Client: The target is an ASCH domain-containing protein, possibly just one domain of it: MKPLKLVLTDHWFEEIKSGHKTHEYRNFTPYWENRLQKFEFSQGYFVQFQKAYRKNPERMTFKIDNIRLVDGKNTDLHIDGLVFDIELGERIR

The starting antibody Fv is: VH: QVQLQQPGAELVMPGASVKLSCKASGYTFTYYIMHWVKQRPGEGLEWIGEIDPYKGNTNDNQKFKGKATLTVDKSSSTAYMQLSSLTSEDSAVYYCARAGDFSDELRILGYWGQGTSVTVSS VL: DIQMTQSPSSLSASLGGKVTITCKASQDIDSYLAWYQHKPGKGPRLLIHYASFLNPGIPSRFSGSGSGRDYSFSISNLEPVDIATYYCLQSKDDLTFGAGTKLELK

Structure prediction before any mutation:
Amino acid sequence: MKPLKLVLTDHWFEEIKSGHKTHEYRNFTPYWENRLQKFEFSQGYFVQFQKAYRKNPERMTFKIDNIRLVDGKNTDLHIDGLVFDIELGERIR
Amino acid sequence: QVQLQQPGAELVMPGASVKLSCKASGYTFTYYIMHWVKQRPGEGLEWIGEIDPYKGNTNDNQKFKGKATLTVDKSSSTAYMQLSSLTSEDSAVYYCARAGDFSDELRILGYWGQGTSVTVSS
Amino acid sequence: DIQMTQSPSSLSASLGGKVTITCKASQDIDSYLAWYQHKPGKGPRLLIHYASFLNPGIPSRFSGSGSGRDYSFSISNLEPVDIATYYCLQSKDDLTFGAGTKLELK
């Protein structure tokens, strides 16, 4: 099964790598609705994170435990409006 | 409201250096990648590079290695681009542009400054 | 680097008409392509991202399509405010713009 591939800035990549951050967010937009649609409510899917845009970037892969909509004010981003909440399970690679 | 303020013009001498500023407001400065773009008179747009203001890491267009240096000052929410060893080829409008999303996933240039016109005259 | 070949370099069209601009990439860019409008004295404005998604606030008379290496951008029901230069931008790798298309109304 092809993983969901996402890019993170350096800070958020390290926060997930360390285990301090177990949820990743994306804005509630038509683009992200389209990208995330088939991963919602699914089992056996994974997300592969890439550390920024650079040559040969570090990557890590996690199980996706859930995808839901949440209030962005209640996230580590503290932003107005809804966001997709990608709940991370165990790290695979 | 996202705003990127750039000085309107800079007149500089050949061989000198200039440091262009882009003062950001209306958002959390360290959460979004800042890009820089060049446009010579009568020509198209050319990407110079990007900087992550959180730790100052950059990704630069190889063409501008040694010409442009990107930095930030987090305390003033200001991005900088220094152009060195100026020649007439460096006479252009230079834009800063913020990533359209906090993830920088799409690397789209969502918000733009009005540009600084740099004139290199001898 | 990925090269973007944008066509045409300029065009003239009538009010209420439709125009189409194309960009061809030197390699597959997997729809990592955006379209920008640039008017003199202003910063560029993002119109479309990921080949076909309208940026918030952009009228639906703007549209984009394509995949792989071949991408198209269209404006229907042309208005005087659409006089501008239009650029594609690929973001699969280091960012590169097309050369631009200058739109004039007749």
């Amino acid at each position: 099964m092809k993983p969901l591939k996402l890019v993170l800035t350096d800070h958020w990549f390290e926060e997930i790598k360390s285990g301090h951050k177990t949820h990743e967010y994306r804005n509630f937009t038509p683009y992200w609705e389209n990208r995330l649609q088939k991963f919602e409510f699914s089992q056996g899917y994974f997300v592969q994170f890439q550390k920024a845009y650079r040559k040969n970037p570090e990557r890590m892969t996690f199980k996706i435990d859930n995808i839901r909509l949440v209030d962005g004010k209640n996230t580590d981003l503290h932003i107005d409006g809804l966001v997709f909440d990608i709940e991370l399970g165990e790290r695979i690679r | 409201q996202v705003q990127l303020q750039q000085p309107g013009a800079e007149l500089v001498m050949p061989g000198a250096s200039v440091k262009l500023s882009c003062k950001a407001s209306g958002y959390t400065f360290t959460y979004y990648i800042m890009h820089w773009v060049k446009q010579r008179p009568g020509e198209g747009l050319e990407w110079i590079g990007e900087i992550d203001p959180y730790k100052g890491n950059t990704n630069d267009n190889q063409k501008f290695k040694g010409k442009a240096t990107l930095t930030v000052d987090k305390s003033s929410s200001t991005a900088y681009m220094q152009l060195s060893s100026l020649t007439s080829e460096d006479s252009a409008v230079y834009y800063c542009a913020r990533a359209g999303d906090f993830s920088d996933e799409l690397r789209i240039l969502g918000y733009w400054g009005q540009g600084t016109s740099v004139t290199v005259s001898s | 680097d990925i090269q973007m070949t944008q066509s045409p370099s300029s065009l003239s069209a009538s009010l209420g008409g439709k125009v189409t601009i194309t960009c061809k990439a030197s390699q597959d860019i997997d729809s990592y392509l955006a379209w920008y409008q640039h008017k003199p004295g202003k910063g560029p404005r993002l119109l479309i991202h990921y080949a076909s998604f309208l940026n918030p606030g952009i009228p639906s008379r703007f549209s984009g399509s394509g995949s792989g290496r071949d991408y198209s951008f269209s404006i229907s029901n042309l208005e005087p405010v659409d006089i501008a230069t239009y650029y594609c931008l690929q973001s699969k790798d280091d960012l590169t713009f097309g050369a631009g298309t200058k739109l004039e109304l007749k």

How does it sit?

Consultant: Every structure and binding effect here is a computer prediction, not a measurement. Numbering runs sequentially along each chain. In CDR-H3, heavy F102 lies against target Y25, R26, N27 and L77, heavy E105 forms a salt bridge with target R35, and heavy R107 rests on target Y53. CDR-H1 and CDR-H2 cover target T9 through W12, while the light chain meets target P30 and Y31.

Client: What does the first step, heavy D52S, do?

Consultant: Predicted binding is reduced. In CDR-H2, serine replaces a negative charge near target D10 with a hydrogen bond, which sounds favorable. But the pose shifts, and heavy N57 and E105 lose hydrogen bonds to the target, possibly outweighing that gain.

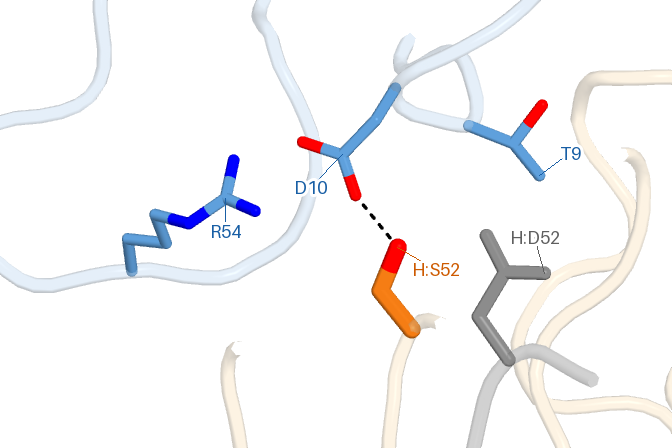
Heavy D52S near target T9, D10 and R54, with the old side chain gray, the new one orange and target residues blue. Throughout, dashed lines are the polar contacts of just the one model drawn; only those that persist from model to model count as bonds in the text.

Client: And heavy N59Y?

Consultant: Predicted binding is essentially unchanged. This CDR-H2 asparagine hydrogen-bonds to the backbone of target Y53, which tyrosine only grazes. New contacts from heavy Y31 to target D76 and L77 may compensate.

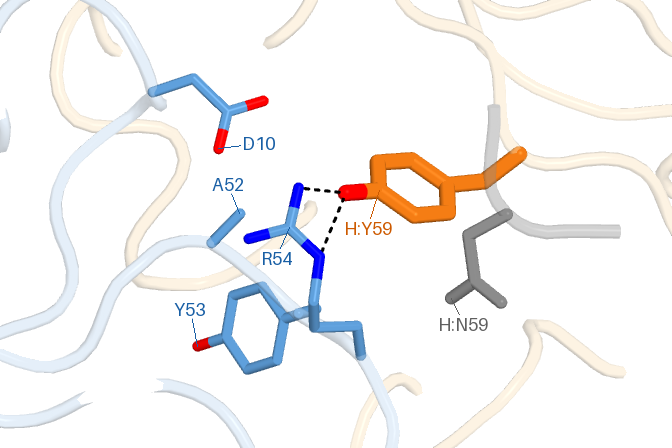
Heavy N59Y with target D10, A52, Y53 and R54.

Client: What about light Y50W?

Consultant: It makes little difference to predicted binding. Either ring at this CDR-L2 position lies against target Y31. The pose moves and CDR-H3 trades some contacts for others, with no apparent net benefit.

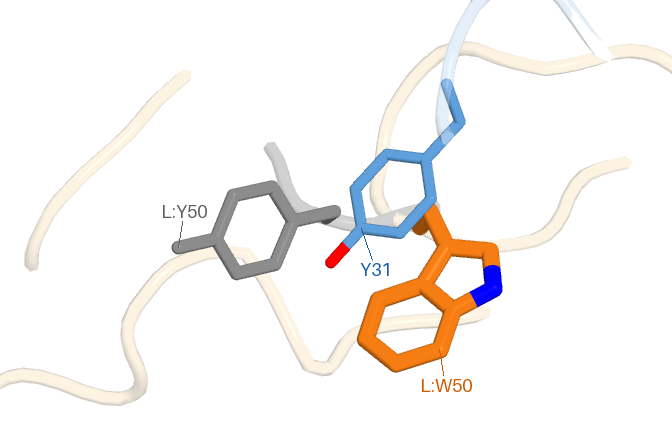
Light Y50W beside target Y31.

Client: How does heavy R107G fare?

Consultant: It is predicted to bind far more weakly, and no reliable pose emerges. Glycine removes the long side chain resting on target Y53 and probably loosens CDR-H3 as well.

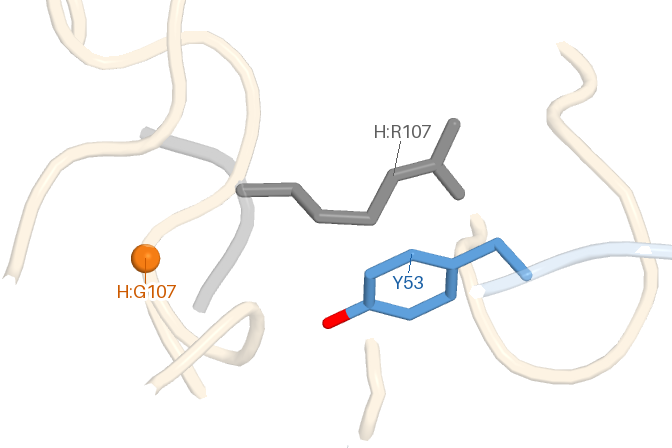
Heavy R107G beside target Y53.

Client: What happens with heavy D104N?

Consultant: This variant is predicted to bind more tightly and becomes the parent sequence. The CDR-H3 aspartate only brushes target Y53, whereas the neutral asparagine settles against target R26. Heavy L106 gains packing along target V7, L8 and T9, although heavy N57 and E105 lose hydrogen bonds. Shedding the charge may let the loop seat better.

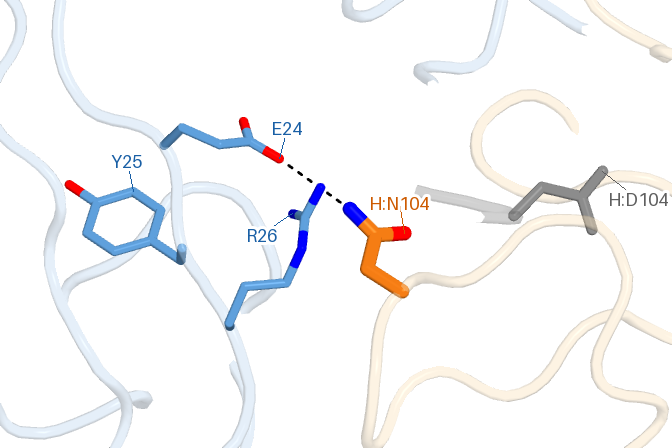
Heavy D104N with target E24, Y25 and R26, the old binder overlaid on the new pose.

Client: What about heavy D52N?

Consultant: Predicted binding is sharply reduced, with no dependable pose. In the current parent, the aspartate presses against target D10 and hydrogen-bonds to its backbone. Both serine and asparagine do worse, so the carboxylate's fit seems to matter more than the nearby like charge.

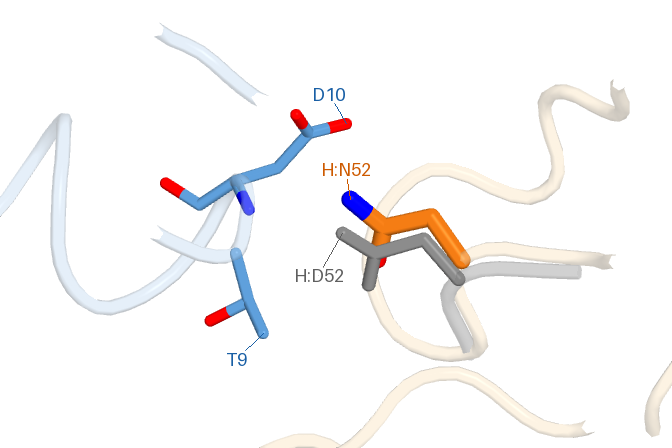
Heavy D52N with target T9 and D10, the variant overlaid on the earlier design's pose.

Client: And heavy E50F?

Consultant: The variant is predicted to bind much more weakly and lacks a trustworthy pose. This CDR-H2 glutamate hardly reaches target Y53, so direct contact explains little. A bulky nonpolar ring may disturb the antibody's own loops.

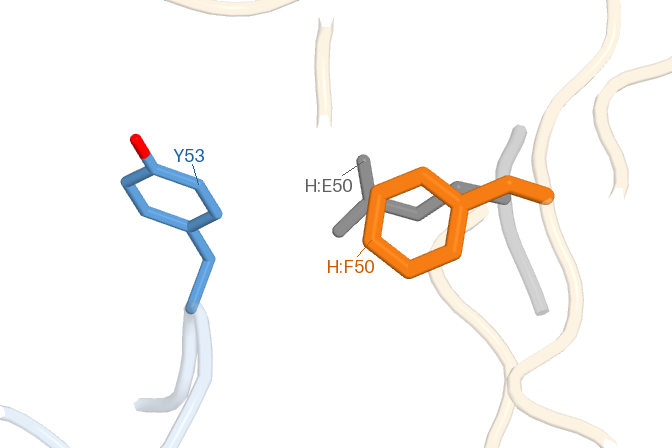
Heavy E50F near target Y53.

Client: What does heavy Y31F do?

Consultant: Predicted binding is reduced. The CDR-H1 ring still lies on target H11 and W12 and now reaches target L77. However, heavy D52 loses its packing on target D10, and heavy L106 on target A52, so removing the hydroxyl may subtly alter the seating.

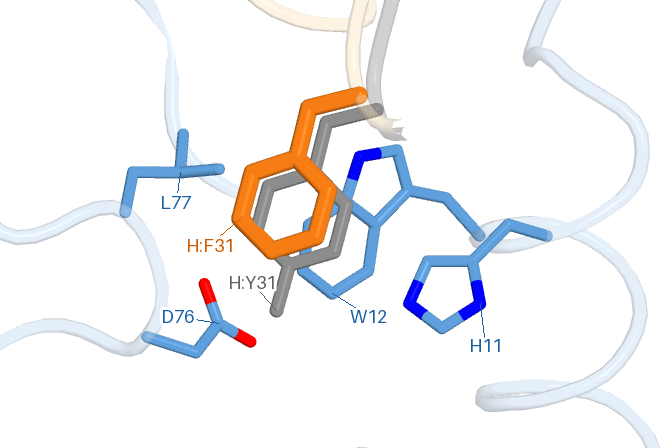
Heavy Y31F with target H11, W12, D76 and L77.

Client: How about heavy N59D?

Consultant: It is predicted to bind more weakly. The hydrogen bond to target Y53's backbone goes, as does heavy L106's contact with target A52. Tyrosine gives up the same bond without penalty, so the added negative charge, or the lack of compensating packing, may be responsible.

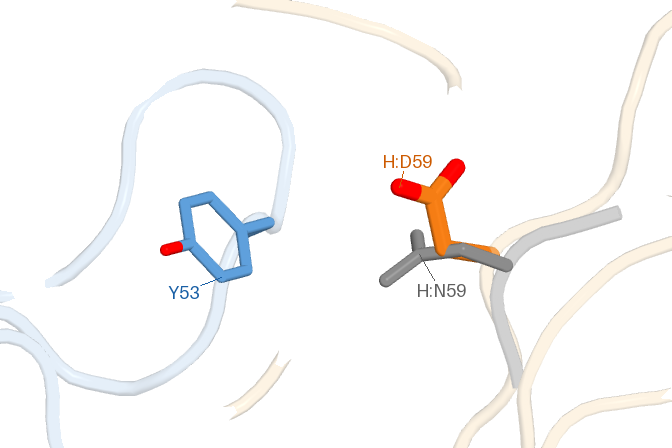
Heavy N59D beside target Y53.

Client: What does heavy R107G do on the current parent?

Consultant: Again predicted binding is greatly reduced, and the pose is uncertain. Arginine's packing on target Y53, or its support of the loop, appears to matter in both backgrounds.

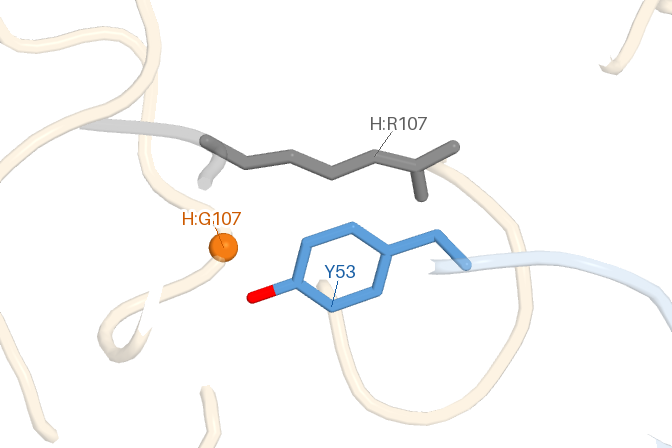
Heavy R107G near target Y53.

Client: And heavy Y54H?

Consultant: This mutation is predicted to bind more weakly. The CDR-H2 tyrosine spans target D10 and H11, but the smaller histidine keeps only H11. Heavy Y31, D52 and L106 also lose some packing, suggesting that the larger ring steadies the fit.

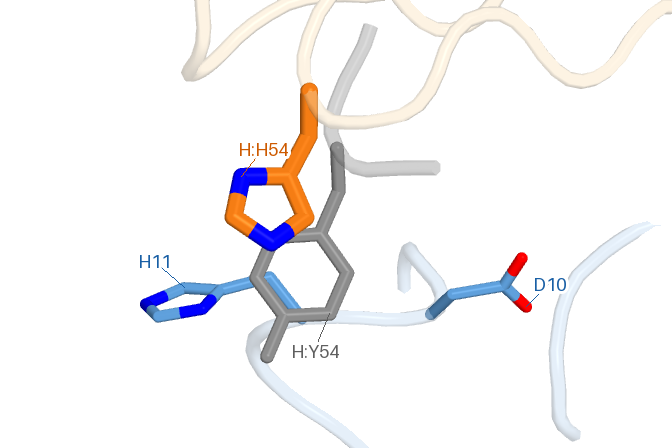
Heavy Y54H with target D10 and H11.

Client: What about light Y50N?

Consultant: Predicted binding is improved, and this becomes the parent sequence, keeping heavy D104N. Asparagine lies against target Y31 just as tyrosine does, so the contacts don't explain the gain. With tryptophan making no difference, a large ring seems unnecessary here.

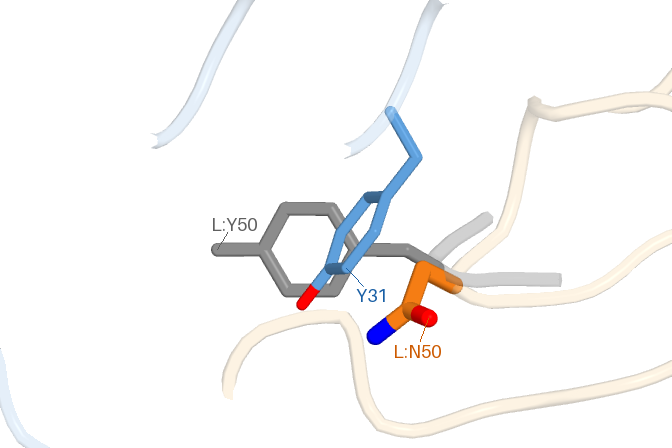
Light Y50N beside target Y31.

Client: How does heavy Y31F fare in this background?

Consultant: It is predicted to bind far more weakly. The ring retains target H11 and W12, and heavy N57 even gains a hydrogen bond to target D10. Nothing in the contacts accounts for the drop, but both backgrounds favor keeping the hydroxyl.

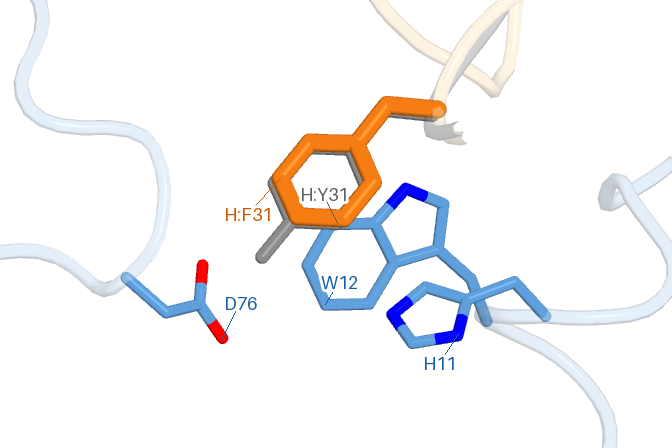
Heavy Y31F with target H11, W12 and D76.

Client: And heavy Y54E?

Consultant: Predicted binding is reduced. Like histidine, glutamate holds target H11 but lets go of target D10, as does heavy D52. Lost coverage is the likely shared cause, and another acid near target D10 may add repulsion.

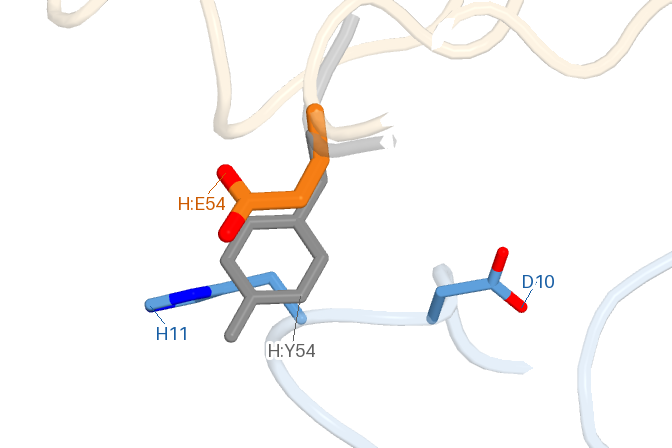
Heavy Y54E with target D10 and H11.

Client: What happens with heavy N57V?

Consultant: The variant is predicted to bind more weakly. Either side chain at this CDR-H2 position only skims target D10 and R54, so the contacts offer no explanation. A polar residue may simply suit these charged surroundings better.

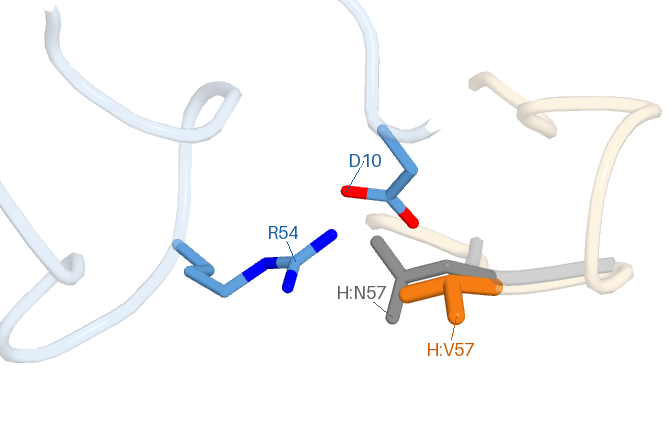
Heavy N57V with target D10 and R54.

Client: How about heavy L106F?

Consultant: Predicted binding is greatly reduced. In CDR-H3, phenylalanine keeps leucine's contacts with target V7, L8, T9 and Y53 and adds target A52, but heavy D52 loses its packing on target D10. The ring may be too bulky for this spot.

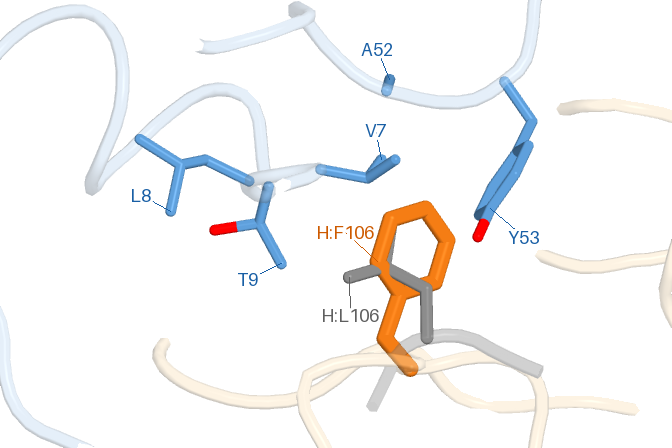
Heavy L106F with target V7, L8, T9, A52 and Y53.

Client: And heavy E50D?

Consultant: It is predicted to bind more weakly. The shorter acid loses even glutamate's faint touch on target Y53. Since phenylalanine also does worse, both length and polarity may matter, perhaps for supporting neighboring loops.

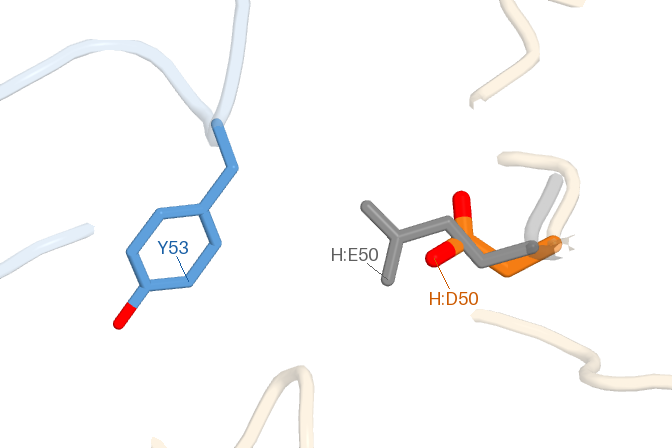
Heavy E50D near target Y53.

Client: What does heavy F102Y do?

Consultant: Predicted binding stays about the same, so the parent sequence stands. The CDR-H3 ring keeps target Y25 and L77 while exchanging target R26 and N27 for I79, apparently an even trade.

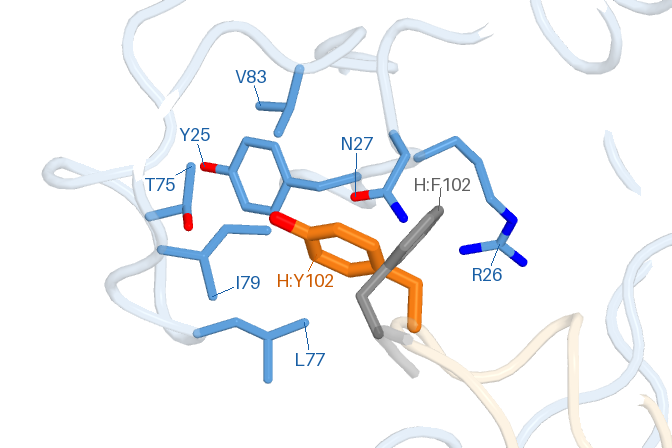
Heavy F102Y with target Y25, R26, N27, T75, L77, I79 and V83.

Client: Which design is best overall?

Consultant: The one carrying heavy D104N and light Y50N. It is predicted to bind much more tightly than the start, with a confidently modelled interface: VH: QVQLQQPGAELVMPGASVKLSCKASGYTFTYYIMHWVKQRPGEGLEWIGEIDPYKGNTNDNQKFKGKATLTVDKSSSTAYMQLSSLTSEDSAVYYCARAGDFSNELRILGYWGQGTSVTVSS VL: DIQMTQSPSSLSASLGGKVTITCKASQDIDSYLAWYQHKPGKGPRLLIHNASFLNPGIPSRFSGSGSGRDYSFSISNLEPVDIATYYCLQSKDDLTFGAGTKLELK

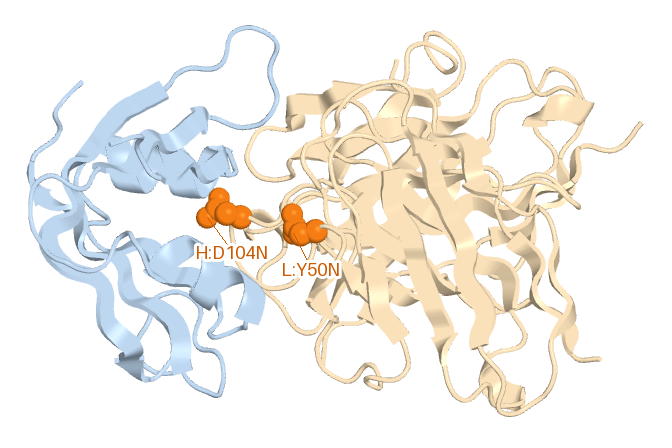
The final complex, with the target pale blue, the binder pale orange and the mutated side chains as orange spheres.

Client: So what does this target want from a binder?

Consultant: In CDR-H3, the predictions favor an aromatic ring at heavy 102 against target Y25 and L77, and neutral asparagine at heavy 104 against target R26. They prefer leucine at heavy 106 along target V7 to T9, and arginine at heavy 107 on target Y53.

Around target D10, H11 and W12, they favor tyrosines at heavy 31 and 54 and aspartate at heavy 52, despite its like charge. Heavy E50 and N57 are worth keeping even with little direct contact, while heavy 59 accepts asparagine or tyrosine. Against target Y31, flanked by light H49 and F53, asparagine at light 50 is preferred to a large ring.

The predictions disfavor glycine at heavy 107, phenylalanine at heavy 31, 50 or 106, and new acids at heavy 54 or 59. An extra contact is no guarantee either: the hydrogen bond from heavy N57 to target D10 returns in several variants predicted to bind more weakly.